Nanobody mutations against an acyl-CoA thioesterase

The target is an acyl-CoA thioesterase from Nakamurella alba: MTRPEPPVLAQFPVRQLHRTRWADNDSYGHLNNTVHNQLFDTAVNTWLLETCGAELRAADSIGIVAETSVHFLAEAAYPADVTVAVGVEHRGRSSVVYRVAIFTGAGTPDEIACSVGRFVHVYVDRDTRRPVPMPAAVAAAADGIRLA

The binder starts as this nanobody: QVQLVESGGGLVQPGGSLRLSCAASGSDFSVGRYGWYRQAPGKQRELVAHIKGSGSTLYADSVKGRFTISRDNAKNTVYLQMNSLKPEDTAVYYCNEKRLGFSRSSGGRPYEVESWGQGTQVTVSS

In silico complex, binder last:
């Protein structure tokens, strides 16, 4: 696979500071590969909760993860905090494709892109689990954070 | 924690009617999805009727056309109107609530929360 261009933090409308933990490091002293996906999942879901929580609680649908991918660009490690960047690459009727990235040193001369990826939600009926249109509030929120 | 309190059960003759009530407290009623389930002695608990926050309803085939579920958001109450009652409708009727919970400690992911009432006895006997 072709290596993606390094992400540019300025392109991402959503930026969240996340603390790392000693246990996040693997035996080589860097964040375990799976931690990146965990951070992406948390960043997307906490953004949704803060932006659309009332509508999500009332909805007959729920977003589920349909696809993730990660490209690792540079190492990150405890005790450095990371910035998890989120933007929307594409929004369909039932799906949202988030572009996600992790940076260390965000906003400083030492800013480094550590990983970049895709994180896809598909909205399904809570009972039948078949794809359905996402709640209008989710669609509007996603449209508001398209990549610059 | 939501609290669900059923009332309106009793003894009724075949062909009669009863109205069950389920008063909900301790959570935002408007986001809840409510159902009535029943359990006869020696049988598994079964869904009778379900109503979503949107007002959409679902009924078990055995009660379609005879039972009506409804909700009154001003009173935080769910009702089950039971008409044309049959001896086979004899059971303990339970109110159920399902809603989505969210917390930052769980990473923001939604999870389902289920609550049950204590039940009310309906007996259809001549």
């Amino acid at each position: 696979m072709t290596r993606p261009e390094p992400p540019v933090l300025a392109q991402f409308p959503v930026r969240q500071l996340h603390r790392t933990r000693w246990a996040d490091n693997d035996s080589y002293g860097h964040l375990n590969n799976t931690v990146h996906n965990q951070l992406f999942d948390t960043a997307v879901n906490t953004w949704l909760l803060e932006t659309c929580g009332a509508e999500l609680r009332a909805a007959d649908s729920i977003g589920i993860v349909a696809e993730t991918s990660v490209h690792f660009l540079a190492e990150a490690a405890y005790p450095a905090d990371v910035t998890v960047a989120v933007g929307v690459e594409h929004r369909g009727r039932s799906s949202v494709v988030y572009r996600v990235a992790i940076f260390t040193g965000a906003g400083t001369p030492d800013e480094i892109a550590c990983s970049v990826g895709r994180f896809v939600h598909v909205y399904v009926d809570r009972d039948t689990r078949r794809p359905v249109p996402m709640p209008a509030a989710v669609a509007a929120a996603a449209d508001g954070i398209r990549l610059a | 924690q939501v609290q669900l309190v059923e009332s309106g059960g009793g003894l009724v003759q075949p062909g009669g009617s009863l109205r069950l009530s389920c008063a909900a407290s301790g959570s935002d009623f408007s986001v809840g999805r409510y159902g009535w389930y029943r359990q006869a002695p020696g049988k598994q608990r079964e869904l009778v009727a379900h109503i979503k926050g949107s007002g959409s309803t679902l009924y078990a085939d055995s009660v379609k056309g005879r039972f009506t579920i409804s909700r009154d958001n001003a009173k935080n109450t769910v009702y089950l109107q039971m008409n044309s009652l049959k001896p086979e409708d004899t059971a303990v009727y339970y109110c159920n609530e399902k809603r989505l919970g969210f917390s930052r400690s769980s990473g923001g992911r939604p999870y389902e929360v289920e609550s049950w009432g204590q039940g009310t006895q309906v007996t259809v006997s001549s």

The site spans the target's helical residues from D41 to A58, loop residues A59, D60, R126 and D127, and I62 on a strand. Numbering is sequential along each chain, rather than by an antibody scheme. All structures and binding outcomes here are computer predictions, not measurements. Each candidate mutates the binder and is compared with the incumbent, the best design so far.

Binder G107, in CDR3, lies lightly against target D41, T42, N45 and T46. Does G107F damage the interface? Yes, predicted binding suffers greatly. The candidate has no reliable bound arrangement, perhaps because a phenyl ring cannot fit where the loop runs so near the helix.

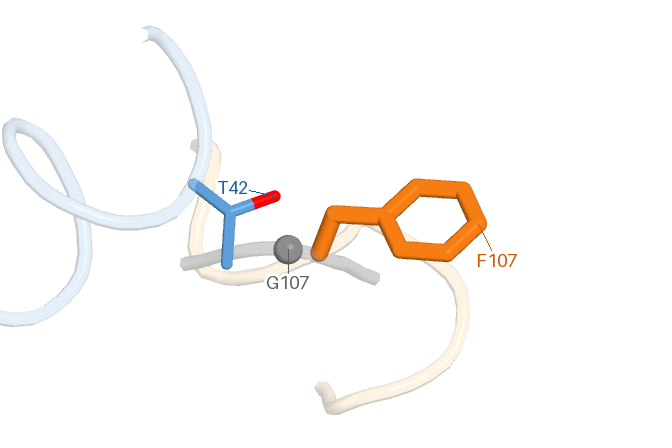
G107F beside target T42, with the old side chain gray, the new one orange and target residues blue. Only one of the repeated predictions is pictured each time, with dashes for its possible hydrogen bonds; the discussion ignores those that don't recur across predictions.

In CDR2, binder K52 rests against target D60 and forms salt bridges with D125 and D127. Is K52Y expected to enhance or reduce affinity? It is expected to reduce it sharply. No trustworthy complex emerges, and the rigid aromatic ring may be too bulky among these carboxylates.

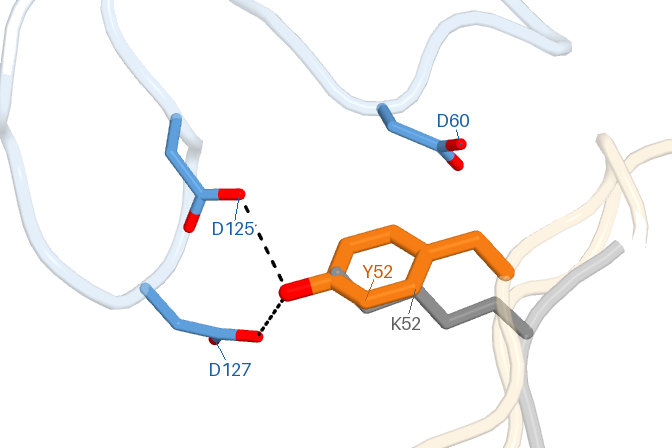
K52Y with target D60, D125 and D127.

Binder R99, in CDR3, only grazes target R126. What does R99Y do to complex formation? Complex formation is predicted to be disfavoured. The binder's placement becomes uncertain, which so faint an original contact does not explain.

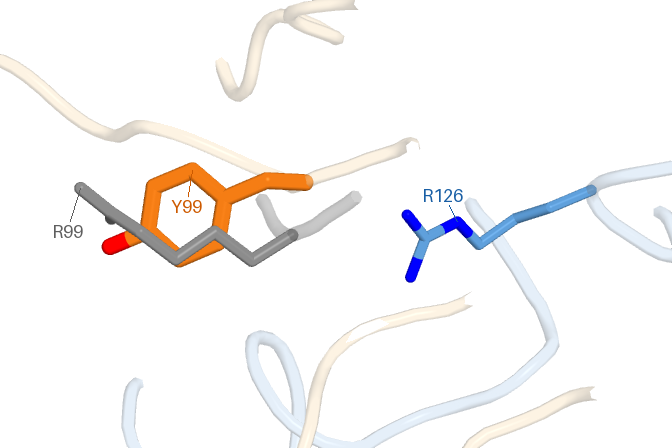
R99Y near target R126.

Binder R104, in CDR3, lies against target E50 and forms a salt bridge with it. Is it true that R104K changes binding very little? True, predicted binding is about the same, and the incumbent stays. The lysine makes no lasting contact with the target, suggesting that this salt bridge contributes little.

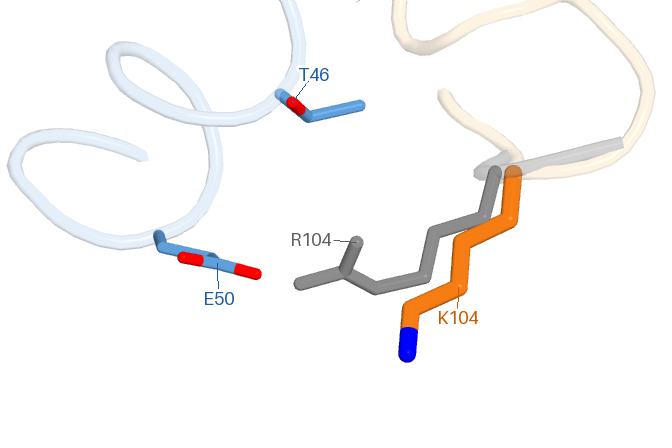
R104K with target T46 and E50.

Binder G108, in CDR3, brushes target N45 and T46. Would G108L be preferred over the incumbent? No, the incumbent is predicted to bind far better. The candidate finds no dependable position, possibly because leucine puts a purely nonpolar group against polar side chains.

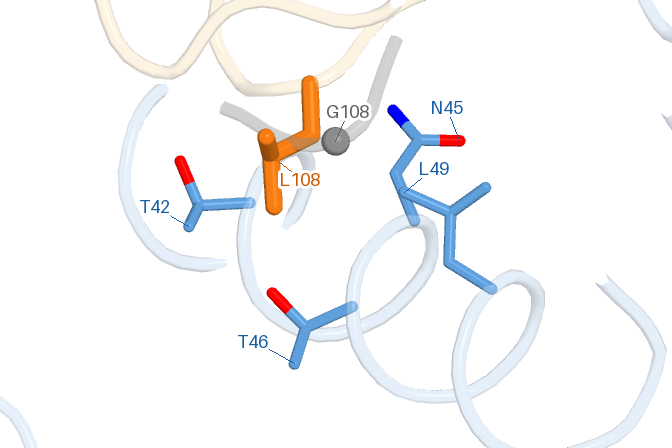
G108L with target T42, N45, T46 and L49.

Does R99S, replacing the binder arginine that skims target R126, harm the interface? Yes, binding likely suffers. The bound arrangement is again uncertain. Since both a large and a small replacement lose ground, arginine may help shape CDR3, though its target contacts cannot show this.

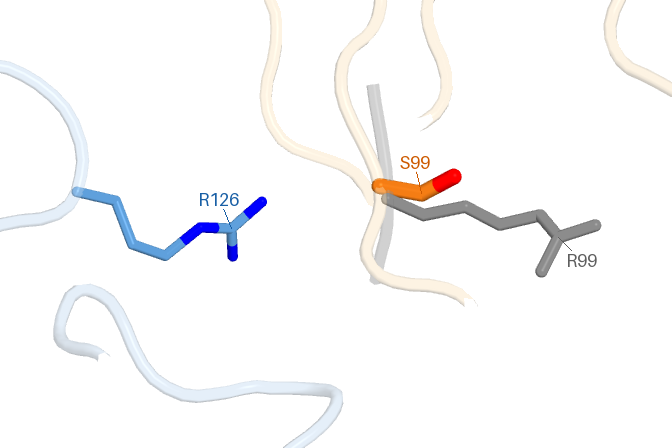
R99S near target R126.

Binder E112, in CDR3, makes only glancing contact with target R126. Should E112Y raise or lower affinity? It is expected to lower it. Tyrosine comes near target I62, R126 and R129 without settling firmly on any, which probably fails to repay the loss of a negative charge near arginine.

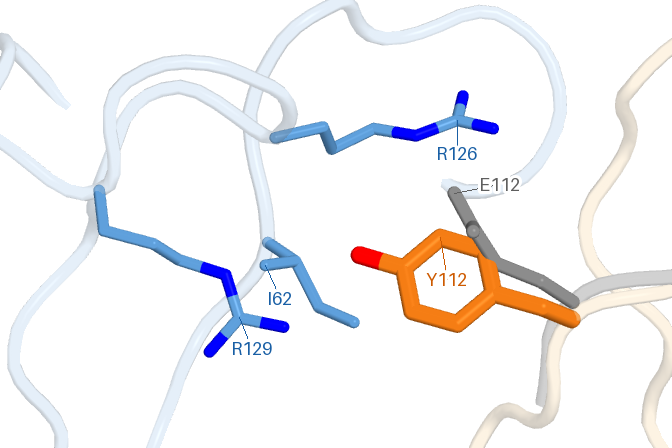
E112Y with target I62, R126 and R129.

Binder K52 still leans on target D60 and pairs with D125 and D127. How does K52N affect complex formation? Complex formation is predicted to be favoured, and this candidate becomes the incumbent. Asparagine gives up the salt bridges but stays against D60, while the backbones of binder G53 and S54 gain hydrogen bonds to that aspartate. A compact polar residue seems to let CDR2 close around D60, as the longer lysine and bulkier tyrosine may not.

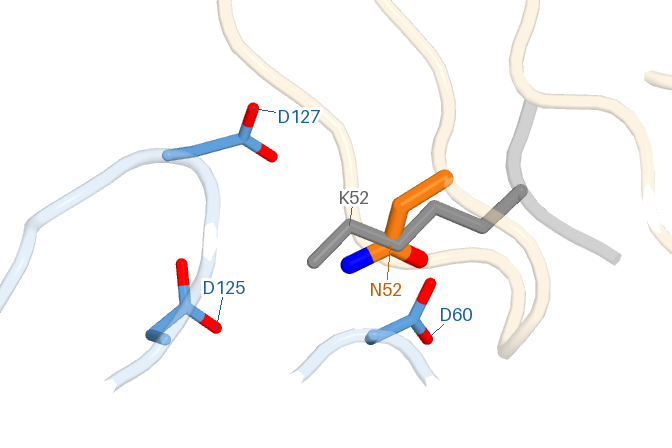
K52N with target D60, D125 and D127.

With K52N in place, binder R99 remains at the fringe of target R126. Is it true that R99S now makes little difference? False, predicted binding deteriorates greatly. Once more there is no reliable complex, so the CDR2 change apparently does not relieve the need for this arginine.

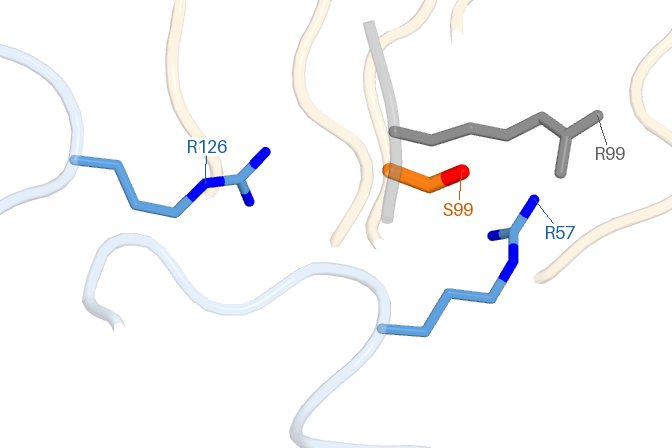
R99S with target R57 and R126.

Binder S54, in CDR2, hydrogen bonds to target D60 through both backbone and side chain. Would S54M engage the target better than the incumbent? No, the incumbent is predicted to bind much better. The candidate's placement is doubtful. Methionine lacks the hydroxyl that serves D60, and its length may crowd the turn.

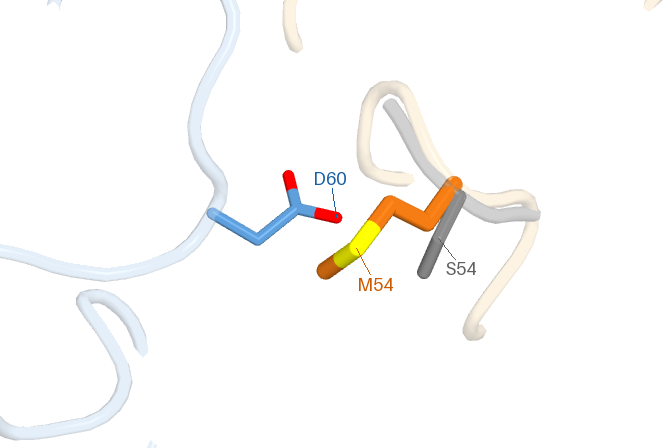
S54M laid onto the earlier design's pose, beside target D60.

Binder G108 still makes only slight contact with target N45 and T46. Does G108N damage the interface? No, it likely benefits binding and is carried forward. Asparagine nestles against target N45 and L49 and hydrogen bonds to T46, although binder F102 loses its contact with target L56. Leucine is similar in size and fares badly here, so the amide's hydrogen bonding is the probable advantage.

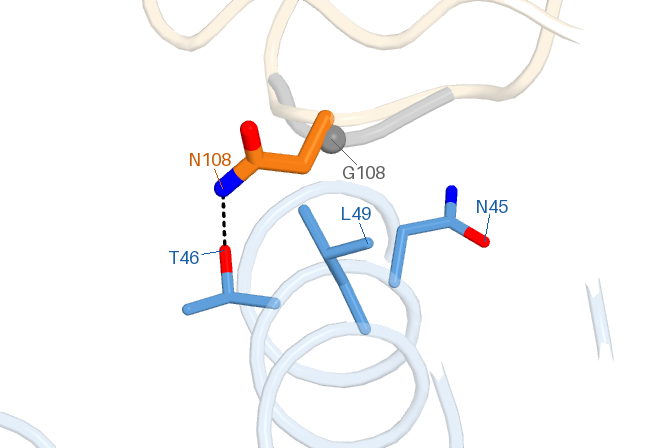
G108N with target N45, T46 and L49.

Binder G53, in CDR2, offers a backbone hydrogen bond to target D60. Is G53T expected to strengthen or weaken binding? It is expected to strengthen it, and joins K52N+G108N in the incumbent. Threonine keeps the backbone bond, sits against D60, and adds hydrogen bonds to D60 and to the backbone of target A58. Its short, hydroxyl-bearing side chain appears well matched to these nearby acceptors.

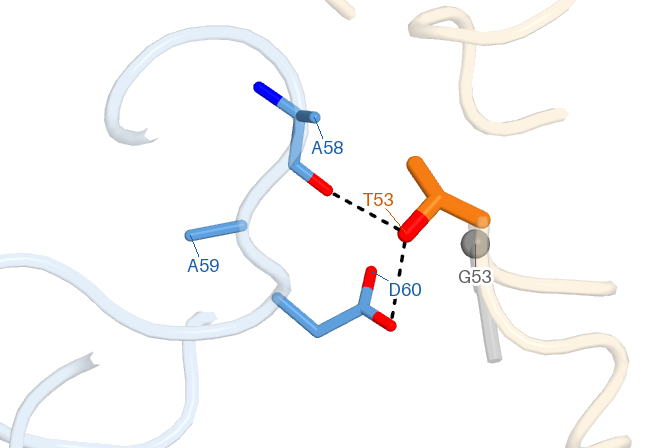
G53T with target A58, A59 and D60.

Binder P110, in CDR3, rests on target I62. What effect does P110R have on complex formation? Complex formation is predicted to be strongly disfavoured. No convincing binding arrangement remains. Arginine brings charge to a nonpolar contact and removes the ring that probably holds the loop in shape.

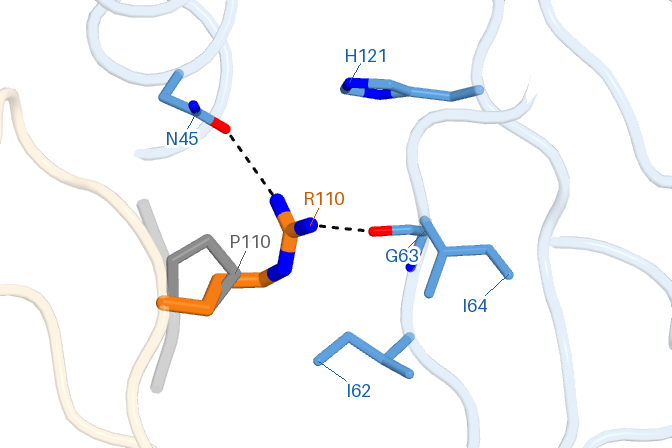
P110R with target N45, I62, G63, I64 and H121.

Binder F102, in CDR3, presses against target L49 and R57. Is it true that F102L leaves binding nearly unchanged? False, predicted binding falls steeply. The complex can no longer be modelled with confidence. Leucine is still hydrophobic, but may lack the reach and flat face to cover both a leucine and an arginine.

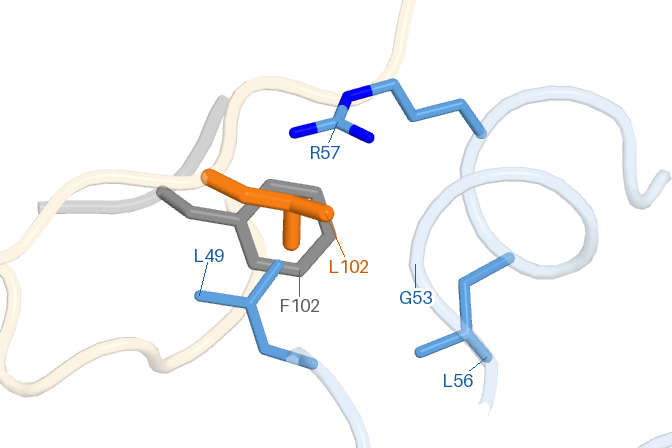
F102L with target L49, G53, L56 and R57.

Binder G107 still skims target D41, T42, N45 and T46. Would G107A be preferred over the incumbent? No, the incumbent is predicted to bind far better. Even a methyl group leaves the binder without a settled position. Together with G107F, this suggests either no room for a side chain or a backbone shape that needs glycine.

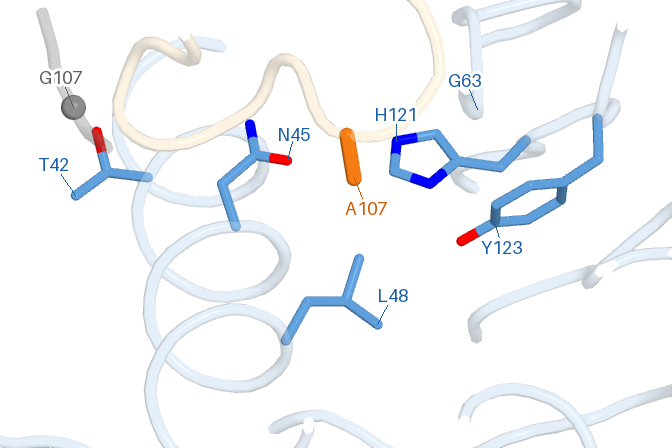
G107A laid onto the earlier design's pose, with target T42, N45, L48, G63, H121 and Y123.

Does P110I, replacing the binder proline that sits on target I62, hurt the interface? Yes, predicted binding suffers badly. The bound arrangement is unreliable even though isoleucine is nonpolar. With arginine also losing here, proline's compact shape or backbone restraint seems to matter more than hydrophobicity alone.

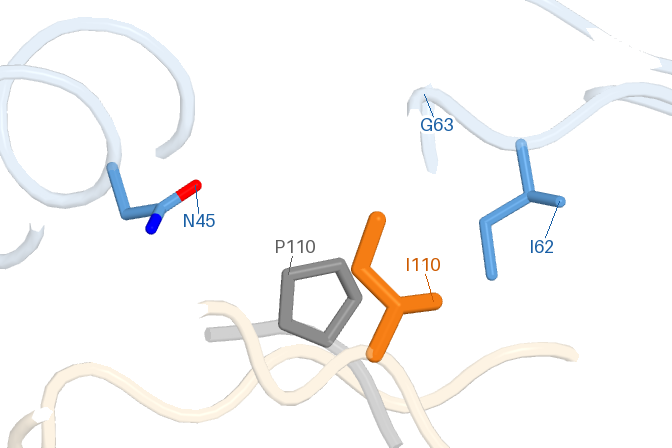
P110I with target N45, I62 and G63.

Binder H50, in CDR2, hydrogen bonds to target D127. Is H50E expected to enhance or reduce affinity? It is expected to reduce it greatly. The candidate has no credible placement, plausibly because glutamate replaces a hydrogen bond donor with a negative charge that repels the aspartate.

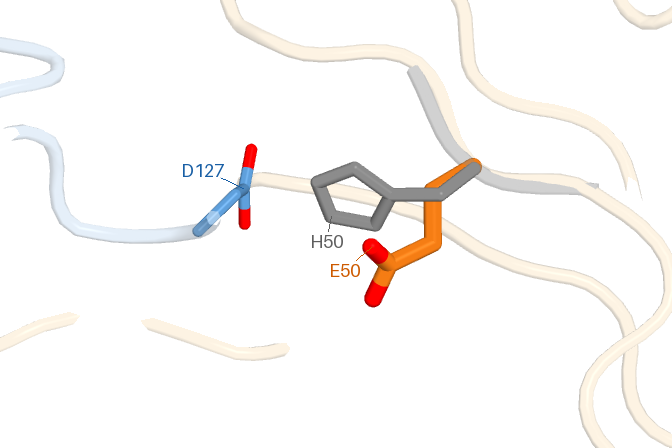
H50E laid onto the earlier design's pose, beside target D127.

Binder N108 lies against target N45 and L49 and hydrogen bonds to T46. What does N108K do to complex formation? Complex formation is predicted to be heavily disfavoured. No dependable complex results. Lysine can donate hydrogen bonds, but is probably too long, or too costly to bury, in a space that suits a short neutral amide.

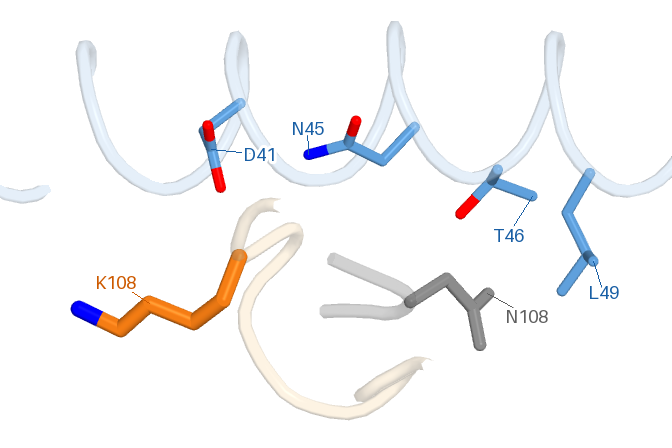
N108K with target D41, N45, T46 and L49.

The best design overall carries K52N+G53T+G108N and is predicted to bind far better than the start, with a confidently modelled interface: QVQLVESGGGLVQPGGSLRLSCAASGSDFSVGRYGWYRQAPGKQRELVAHINTSGSTLYADSVKGRFTISRDNAKNTVYLQMNSLKPEDTAVYYCNEKRLGFSRSSGNRPYEVESWGQGTQVTVSS

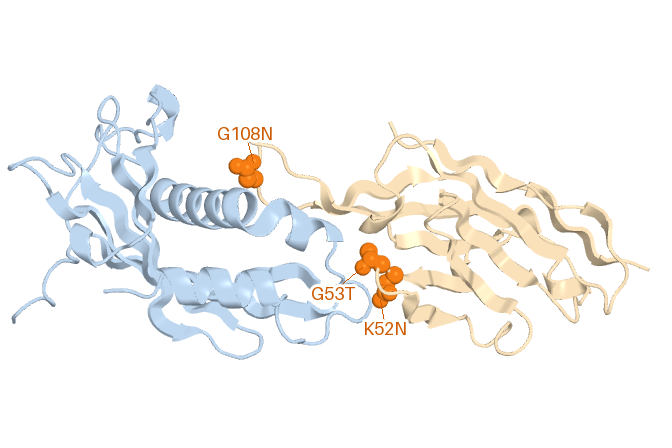
The whole final complex, with the target pale blue, the binder pale orange and side chains that differ from the start as orange spheres.

What does this target want from a binder? Around target D60, the predictions favour small, neutral hydrogen bond donors: binder N52, T53 and S54, with their backbone groups helping. Beside them, binder H50 hydrogen bonds to target D127. Along the helical face, they favour glycine at binder 107, a short amide at 108 to meet target T46, and an aromatic ring at 102 over target L49 and R57. They also favour proline at 110 against target I62, and keeping binder R99 and E112 despite their faint contacts.

Other modelled contacts go untested. Binder R33 forms salt bridges with target D60 and D127, though it lies close to the like charge of R126, and binder R109 pairs with target D41. Binder V31 rests on target R57 and A58, binder L58 on target D127, and binder L100 on target R126.

The predictions argue against tyrosine at binder 52, methionine at 54, an acid at 50, a side chain at 107, leucine or lysine at 108, and hydrophobic stand-ins for F102 or P110. Salt bridges appear negotiable at 52 and 104, and the predicted gains come from short polar side chains that fit closely and support hydrogen bonds.